The target was an ArsR family transcriptional regulator from Nitrososphaerota.

Target sequence: MSANHGQLVFTRFNHTEIAILTLLVKKSLHVRALRRELADNGAVSKHLKHLEELDLIKREKIKGRIINILTPKGRQVAKTFKILVV

Starting antibody Fv, with heavy (HC) and light (LC) chains each numbered sequentially: VH: QVQLVQSGAEVKKPGSSVKVSCKASGYTFKNHLTHWVRQAPGQGLEWIGYIFALINSIEYNQKFKDKATITADESTNTAYMELSSLRSEDTAVYYCARDDLDVAYWGQGTLVTVSS VL: DIQMTQSPSTLSASVGDRVTITCSASSSKGPFHWYQQKPGKAPKLLIYTASNLASGVPARFSGSGSGTEFTLTISSLQPDDFATYYCHQFGLYSSTFGQGTKVEVK

Modelled complex:
């Protein structure tokens, strides 16, 4: 909780990450489906890794495919950031 | 009932610092954005920044990046804002606020007066 | 970043008048809201997401607009409505208020 607190430990979200969370509120999705829905499809895997590192999603193998699933923490983050989405 | 209660008014000398607190009750503090907004006498509202404690995400208005430091203590459901190198133009009422989509909750404001 | 310009800056009006306040943004980064503020008090949310009435706000208030151009209308001004009004845009990396519109007694 020092003066450097925000520069060294803070995570900055971008709009693509909020969009991913919003899509996953509706349905757990494979990365390919997320790329179809998003304009920034080249960076989706990087964003998914970042969201997983924050414990906002889990990746699970379901019927031979890797599916991205919101954690309880991820659902709350999506709900909270909904105030930013029109 | 949702409530944000801020620390009392402060009178400070130029060059000093001040730490304003904002204690939340009636909700899970870490699950929401807590904003800081200031209003100089006779002036409009200026956004300073927010903290989202659940994920340790903080954003600052560029104007205040070298002036303000926003922190939180989840164990006491309290947000803090520290202002450094105070000048007379930092004299203002400082508000904390929690936005929900269809309702906003504001603290009562903290007057910080910077005078010699 | 985002510049928010309200028009007019000051407006003299009488009870019963139709009041229109506009807000123009340099870009659209998030939802638009309208706040009312009276001296010595914290702002009060009136309109959220351009056109939705906040809880407990009288029906004489309405909002409209999209993109970068937004309007707050008071259909028949009441004595309680003399106040300063702010438009507000909340974006992920920034939150910007307009400079305010003071509605005062003619």
């Amino acid at each position: 909780m020092s003066a450097n607190h925000g520069q060294l430990v803070f995570t900055r979200f971008n709009h693509t990450e909020i969009a991913i969370l919003t899509l996953l509120v509706k349905k757990s999705l494979h990365v390919r489906a997320l790329r179809r829905e998003l304009a920034d499809n080249g960076a989706v895997s990087k964003h998914l890794k970042h969201l997983e590192e924050l414990d906002l999603i889990k990746r699970e193998k379901i019927k031979g495919r890797i599916i991205n699933i919101l954690t309880p923490k991820g659902r709350q983050v999506a709900k909270t950031f909904k105030i930013l989405v029109v | 009932q949702v409530q944000l209660v801020q620390s009392g008014a402060e009178v400070k000398k130029p060059g000093s610092s001040v730490k304003v607190s904002c204690k939340a009750s009636g909700y899970t503090f870490k699950n929401h954005l807590t904003h800081w907004v200031r209003q100089a006498p006779g002036q409009g509202l200026e956004w300073i920044g927010y903290i989202f404690a659940l994920i340790n995400s903080i954003e600052y208005n560029q104007k205040f990046k070298d002036k303000a430091t926003i922190t939180a203590d989840e164990s006491t459901n309290t947000a803090y804002m520290e202002l450094s190198s105070l000048r007379s133009e930092d004299t203002a009422v400082y508000y904390c606020a929690r936005d929900d989509l269809d309702v906003a909750y504001w603290g009562q404001g903290t007057l910080v007066t910077v005078s010699s | 970043d985002i510049q928010m310009t309200q028009s007019p800056s000051t407006l003299s009006a009488s009870v019963g008048d139709r009041v229109t306040i506009t807000c123009s943004a340099s870009s659209s980064k998030g939802p638009f809201h309208w706040y009312q503020q009276k001296p010595g008090k914290a702002p009060k949310l009136l309109i959220y997401t351009a056109s939705n009435l906040a809880s407990g706000v009288p029906a004489r208030f309405s909002g409209s607009g999209s993109g970068t151009e937004f309007t707050l209308t008071i259909s028949s001004l009441q004595p309680d409505d003399f106040a300063t009004y702010y438009c507000h845009q909340f974006g992920l990396y920034s939150s910007t208020f307009g400079q305010g519109t003071k509605v005062e007694v003619k």

All structures and binding changes were computed, not measured, and reflect how a prediction model rated each variant's interface.

The first variant, LC F90→L, gave a predicted gain in binding and became the current lead. In CDR-L3, the phenylalanine had rested against target I83 and L84, whereas leucine touched only L84. A smaller hydrophobic side chain may have fitted more easily beside this helix, although the contacts alone did not explain the gain.

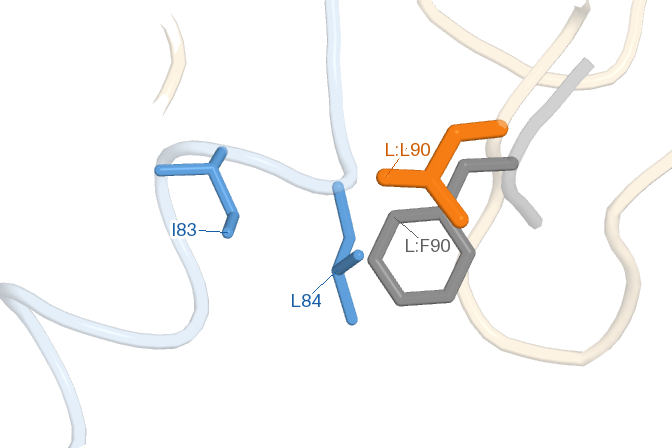
LC F90→L beside target I83 and L84, with the old side chain in gray, the new one in orange and target residues in blue. Here and below, any dashes link polar atoms that lie close in one sampled model; some don't hold up in repeat predictions, and the text doesn't count them.

HC E59→Q left predicted binding essentially unchanged and was not kept. The CDR-H2 glutamate had lain against target R12 and formed a salt bridge with it. Glutamine, similar in size but neutral, only grazed the arginine, and LC Y93 also lost its packing against target F13. The charge pair therefore seemed to contribute little, as is common when water competes for both partners.

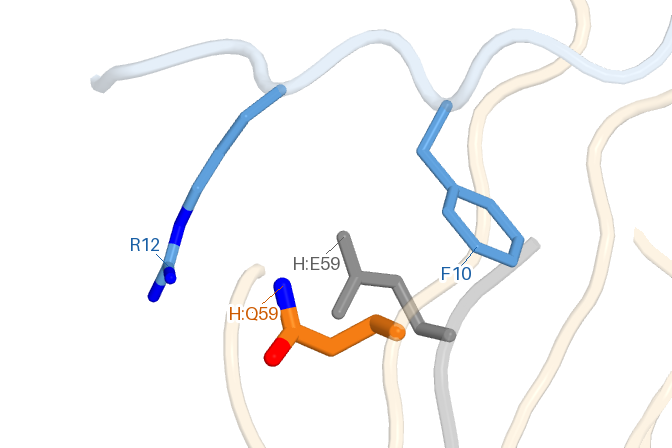
HC E59→Q with target F10 and R12.

HC I55→Q was predicted to destabilize the complex severely. The isoleucine, also in CDR-H2, had sat against a hydrophobic patch formed by target F13, V77 and F81. With glutamine, the antibody could not be placed reliably, so no new contacts could be read. An amide would probably have had to shed water there without finding hydrogen-bond partners in return.

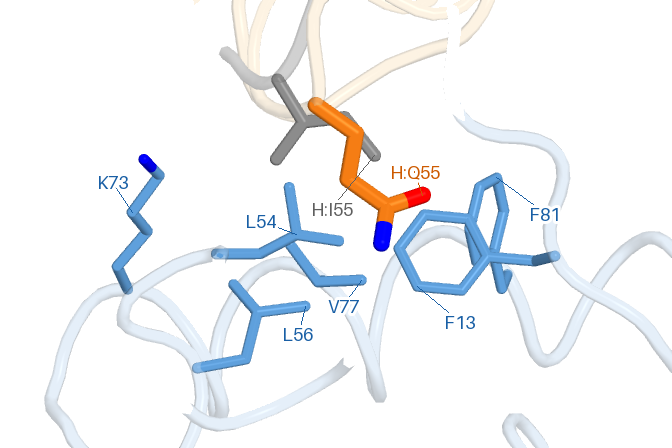
HC I55→Q, overlaid on the earlier design's pose, with target F13, L54, L56, K73, V77 and F81.

At the neighboring position, HC L54→Q produced a large predicted loss. Leucine had leaned on target K73 and Q76, and the variant had no dependable binding pose. Although lysine and glutamine end in polar groups, their methylene stems offer a nonpolar surface. Leucine may have been using that surface, which a polar replacement would cover less favorably.

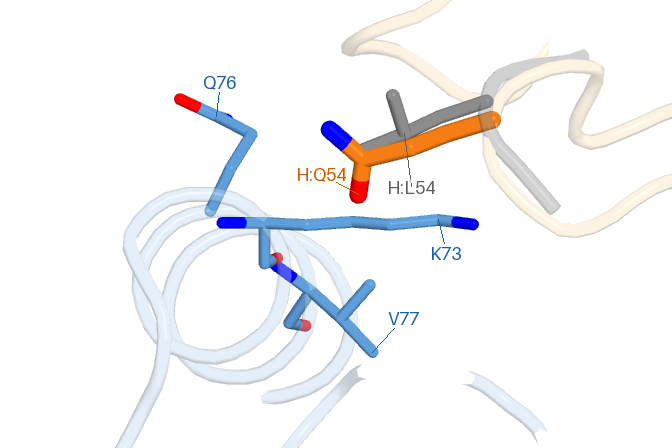
HC L54→Q, overlaid on the earlier design's pose, with target K73, Q76 and V77.

The next variant combined HC L54→Y, LC P31→L and LC Y93→I, and predicted binding fell steeply. In the current lead, HC L54 met target K73 and Q76, LC P31 covered target L84 through V86, and LC Y93 contacted target R12 and F13 while hydrogen-bonding to the F13 backbone. No trustworthy pose emerged for the variant. Because three separate contact sites changed together, the loss could not be assigned to any one substitution.

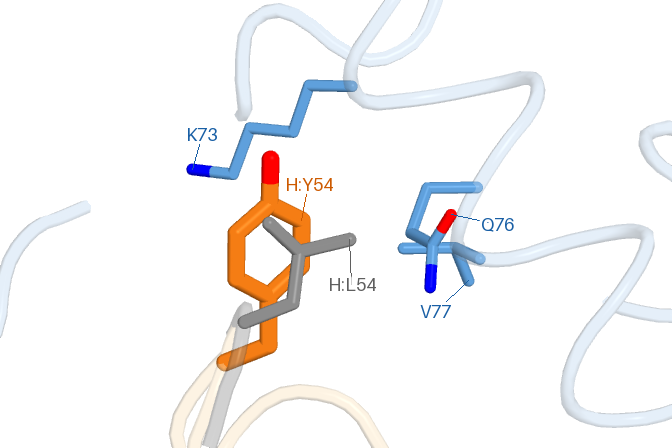
HC L54→Y, from the combined variant, with target K73, Q76 and V77.

LC P31→D was predicted to destabilize the complex strongly. The CDR-L1 proline had lain against target L84, V85 and V86, where a helix gave way to the last residues of the sequence. The aspartate variant could not be positioned with confidence. A negative charge was plausibly a poor match both for these nonpolar side chains and for the backbone carbonyl oxygens exposed at a helix's C-terminal end.

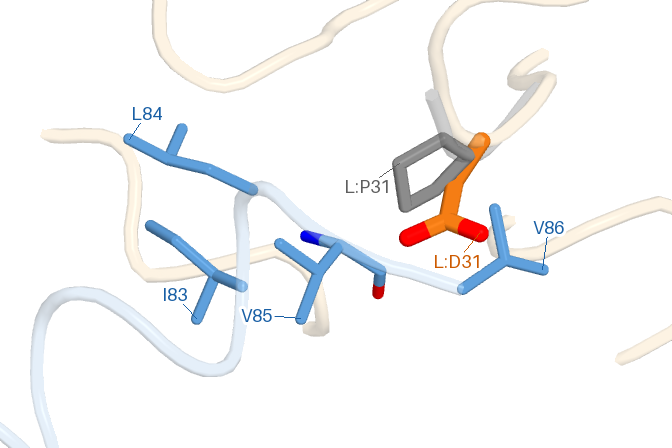
LC P31→D, overlaid on the earlier design's pose, with target I83, L84, V85 and V86.

LC P31→R brought a predicted gain and joined LC F90→L in the current lead. Of the proline's contacts, arginine retained the one with target V86, and it added hydrogen bonds to the backbone of target K82, I83 and V85. Its long, positively charged side chain can donate to several carbonyls at once, in effect capping a helix. The opposite outcomes for aspartate and arginine suggested that this site favored positive charge and hydrogen-bond donors.

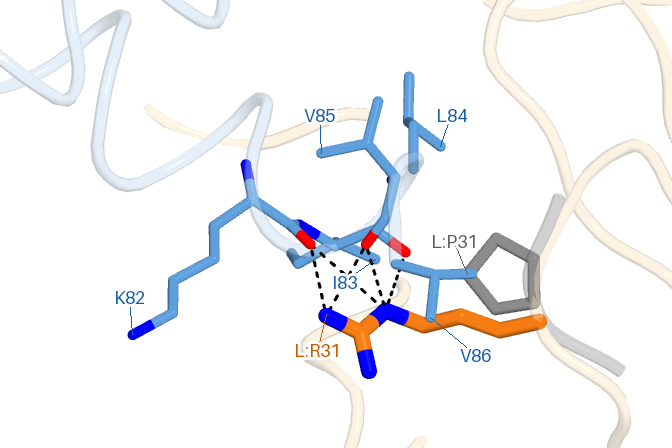
LC P31→R with target K82, I83, L84, V85 and V86.

LC G30→Y made no appreciable difference to predicted binding, so glycine stayed. Glycine had only brushed target V86, and the much larger tyrosine did no more. A ring adds little unless it reaches a complementary surface, and this CDR-L1 position appeared to lie at the margin of the interface.

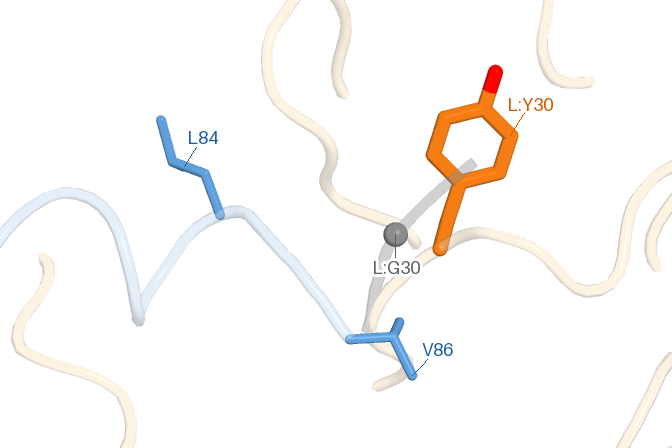
LC G30→Y with target L84 and V86.

A predicted loss followed HC L54→I. Leucine had touched both target K73 and Q76, but isoleucine reached only K73. Elsewhere, HC I55 gained contact with target L56 and LC L92 with target L84, while LC R31 lost its hydrogen bond to target I83. Isoleucine is as nonpolar as leucine but branches closer to the backbone. Taken with the glutamine result, this suggested that position 54 depended on shape as well as hydrophobicity.

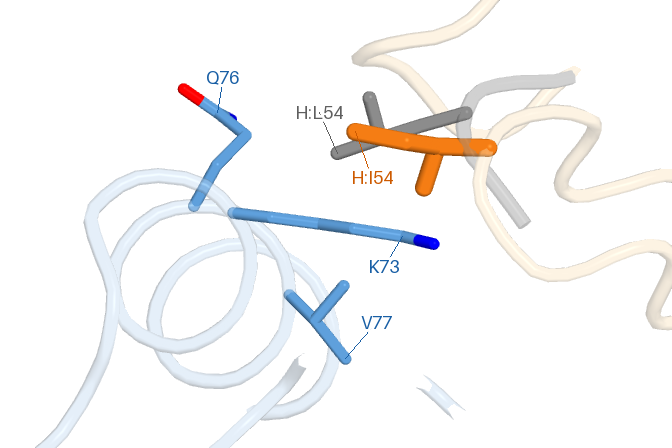
HC L54→I with target K73, Q76 and V77.

Together, HC N56→S, S57→Y and I58→T were predicted to stabilize the complex, and all three passed into the current lead. Position 56 gave up its contact with target F10, and position 58 had no persistent contact before or after. At position 57, where serine had made no consistent contact in the previous lead, tyrosine lay against target R12, F13 and F81 and hydrogen-bonded to the F13 backbone. HC L33 also gained contact with target I83. The tyrosine, offering both a ring and a hydroxyl, was the likeliest source of the gain, but this variant did not isolate it.

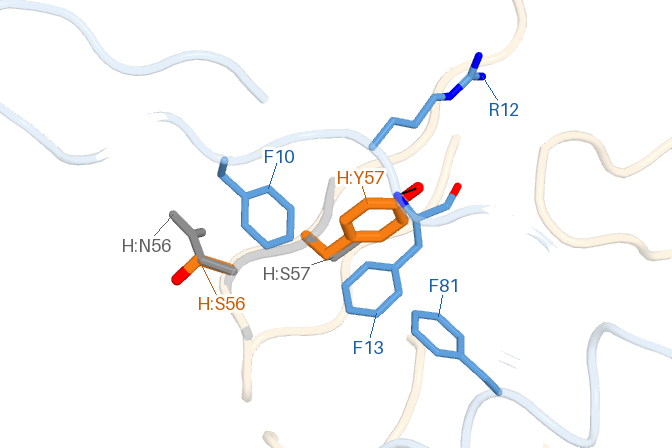
HC S57→Y and N56→S with target F10, R12, F13 and F81.

With LC L92→K, the model predicted a large loss. The CDR-L3 leucine had bridged two parts of the target, touching N14, H15 and I18 on one side and F81 on the other. Lysine kept only H15 and I18, and LC R31 lost its packing against target V85. A flexible, charged side chain probably filled this partly hydrophobic recess poorly and was costly to withdraw from water.

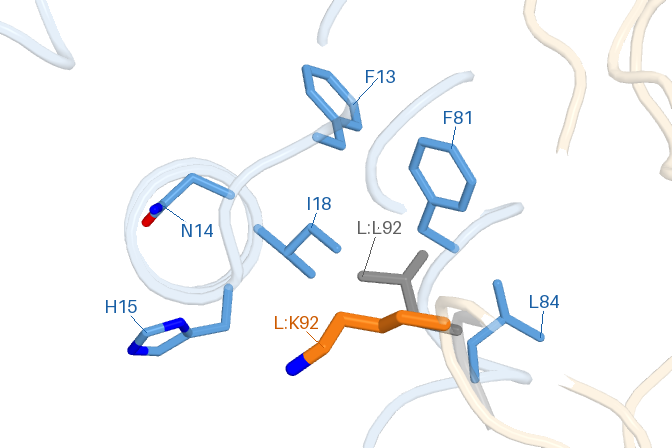
LC L92→K with target F13, N14, H15, I18, F81 and L84.

HC F52→W was predicted to destabilize the complex. Tryptophan met the same target residues as phenylalanine, V77, T80 and F81, but the binding pose moved. The backbone of HC N31 lost its hydrogen bonds to target Q76 and T80, and HC L33 lost contact with T80, although LC L92 gained one with target F13. The larger ring seemed to be accommodated only by displacing neighboring CDR-H1, so preserved local contacts concealed a cost elsewhere.

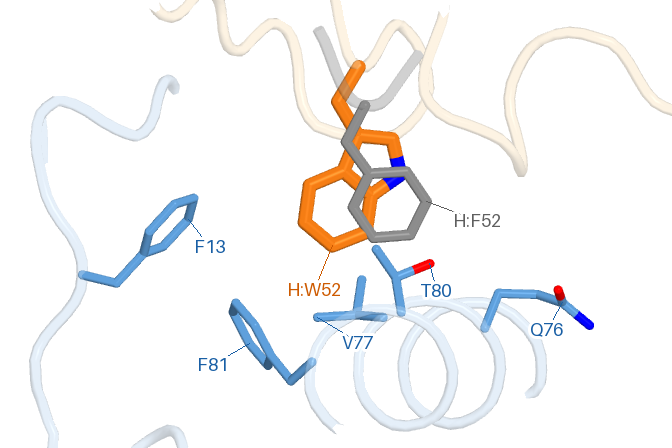
HC F52→W with target F13, Q76, V77, T80 and F81.

Tested alone, LC Y93→I caused a large predicted loss. Tyrosine had rested on target R12 and hydrogen-bonded to the F13 backbone, whereas isoleucine scarcely reached either residue. Contacts of HC L33 with target I83 and of LC L92 with target H15 also disappeared. Since isoleucine removed the ring and the hydroxyl together, either could have accounted for the result.

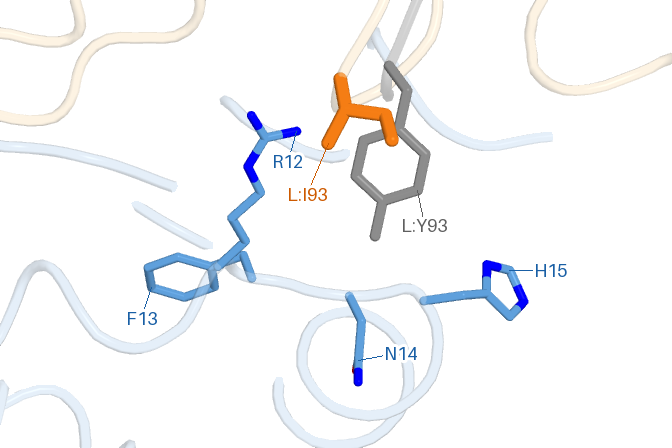
LC Y93→I with target R12, F13, N14 and H15.

LC Y93→F was also predicted to destabilize the complex severely. Phenylalanine lay against target R12 and F13 but could not form the hydrogen bond. Farther away, HC N31 lost its bond to target Q76, HC L33 its contact with target I83, and HC L54 its contact with target K73. Only the hydroxyl had been removed, which implied that its bond to the target backbone helped hold the wider interface in register.

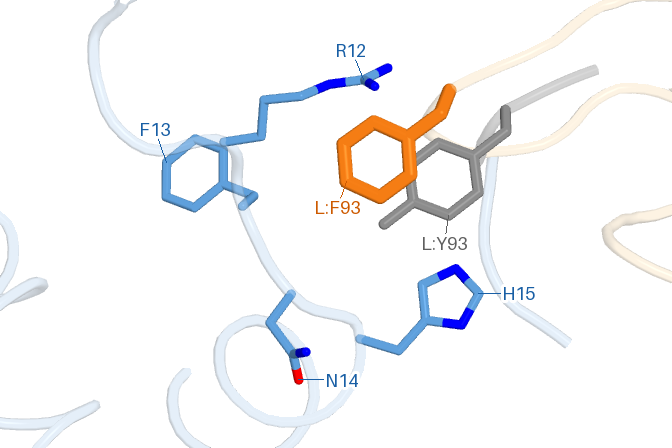
LC Y93→F with target R12, F13, N14 and H15.

The combination of HC L33→P, LC G91→H and LC Y93→L gave a large predicted loss. In the current lead, HC L33 contacted target T80, I83 and L84, LC G91 just grazed L84, and LC Y93 engaged target R12 and F13. The variant's pose was too uncertain to interpret. Removing the tyrosine hydroxyl might have sufficed, but proline could also have distorted CDR-H1, and histidine could have crowded CDR-L3.

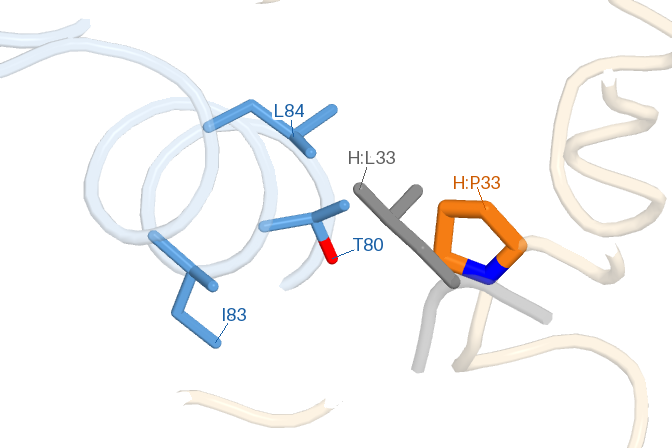
HC L33→P, from the combined variant, with target T80, I83 and L84.

HC Y57→V weakened predicted binding. Tyrosine had spanned target R12, F13 and F81 and bonded to the F13 backbone, while valine made no lasting contact. HC L33 and L101 both lost touch with target I83, and new packing of HC E59 against target R12 and LC R31 against target V86 did not compensate. Valine was presumably too short, which supported the idea that tyrosine had contributed to the gain from the three CDR-H2 substitutions.

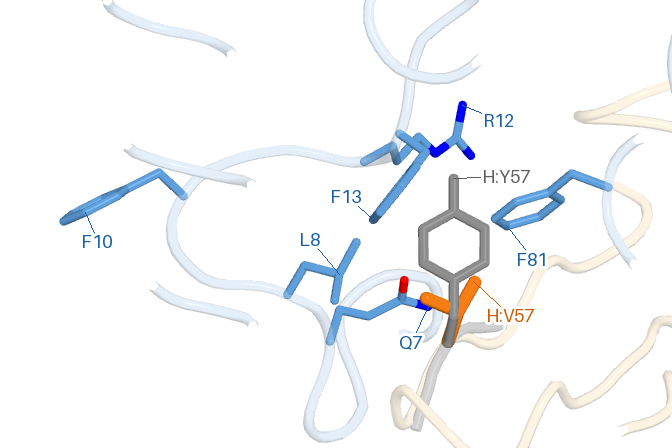
HC Y57→V with target Q7, L8, F10, R12, F13 and F81.

The predicted effect of HC L33→I was neutral, and the current lead kept its leucine. Isoleucine preserved the contacts with target T80 and L84 and exchanged I83 for F81. HC E59 also settled against target R12, and LC L92 formed a backbone-to-backbone hydrogen bond with target L84, without net benefit. Unlike HC position 54, this site apparently accepted either isomer, perhaps because the helix offered several nonpolar partners.

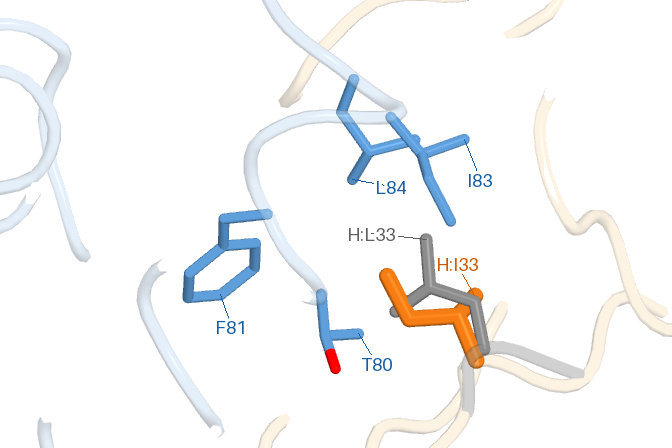
HC L33→I with target T80, F81, I83 and L84.

LC Y93→V led to a steep predicted loss. Valine only skimmed target R12 and lacked the tyrosine's bond to the F13 backbone. LC R31 gained contact with target V86, but HC N31 lost its bond to target Q76 and HC L33 its contact with target I83. As with isoleucine and phenylalanine, a purely nonpolar side chain seemed unable to replace a well-placed hydroxyl.

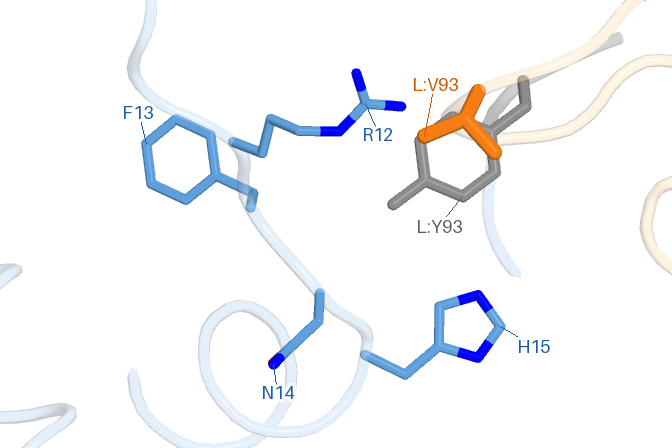
LC Y93→V with target R12, F13, N14 and H15.

The best design overall carried LC F90→L and P31→R together with HC N56→S, S57→Y and I58→T. It showed a large predicted gain over the starting antibody, and its interface was modelled with confidence.

Final sequence: VH: QVQLVQSGAEVKKPGSSVKVSCKASGYTFKNHLTHWVRQAPGQGLEWIGYIFALISYTEYNQKFKDKATITADESTNTAYMELSSLRSEDTAVYYCARDDLDVAYWGQGTLVTVSS VL: DIQMTQSPSTLSASVGDRVTITCSASSSKGRFHWYQQKPGKAPKLLIYTASNLASGVPARFSGSGSGTEFTLTISSLQPDDFATYYCHQLGLYSSTFGQGTKVEVK

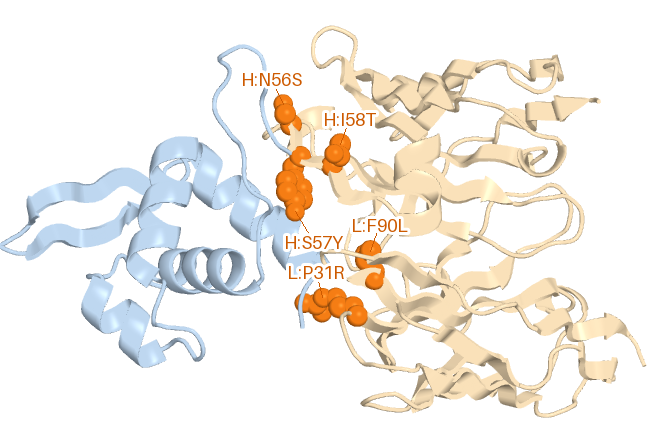
The whole final complex, with the target in pale blue, the antibody in pale orange and side chains that differ from the start as orange spheres.

The predictions favored a binder that covered the target's helix from K73 to L84, along with nearby F13, using closely fitted nonpolar side chains. HC F52, L54 and I55 and LC L92 carried much of this contact, supported by leucine or isoleucine at HC 33 and by leucine in preference to phenylalanine at LC 90. Around that core, the predictions favored side chains long enough to hydrogen-bond to the target's backbone: tyrosines at LC 93 and HC 57 for F13, and arginine at LC 31 for the helix end. By comparison, the charge at HC 59 and added bulk at LC 30 mattered little.

The substitutions to avoid, by the same predictions, were polar or charged residues at HC 54, HC 55 and LC 92, a negative charge at LC 31, and replacements that stripped LC Y93 of its hydroxyl or HC Y57 of its reach. Even a larger ring at HC 52 or a shifted branch at HC 54 was disfavored, so the core appeared to need matching shape as well as nonpolar chemistry.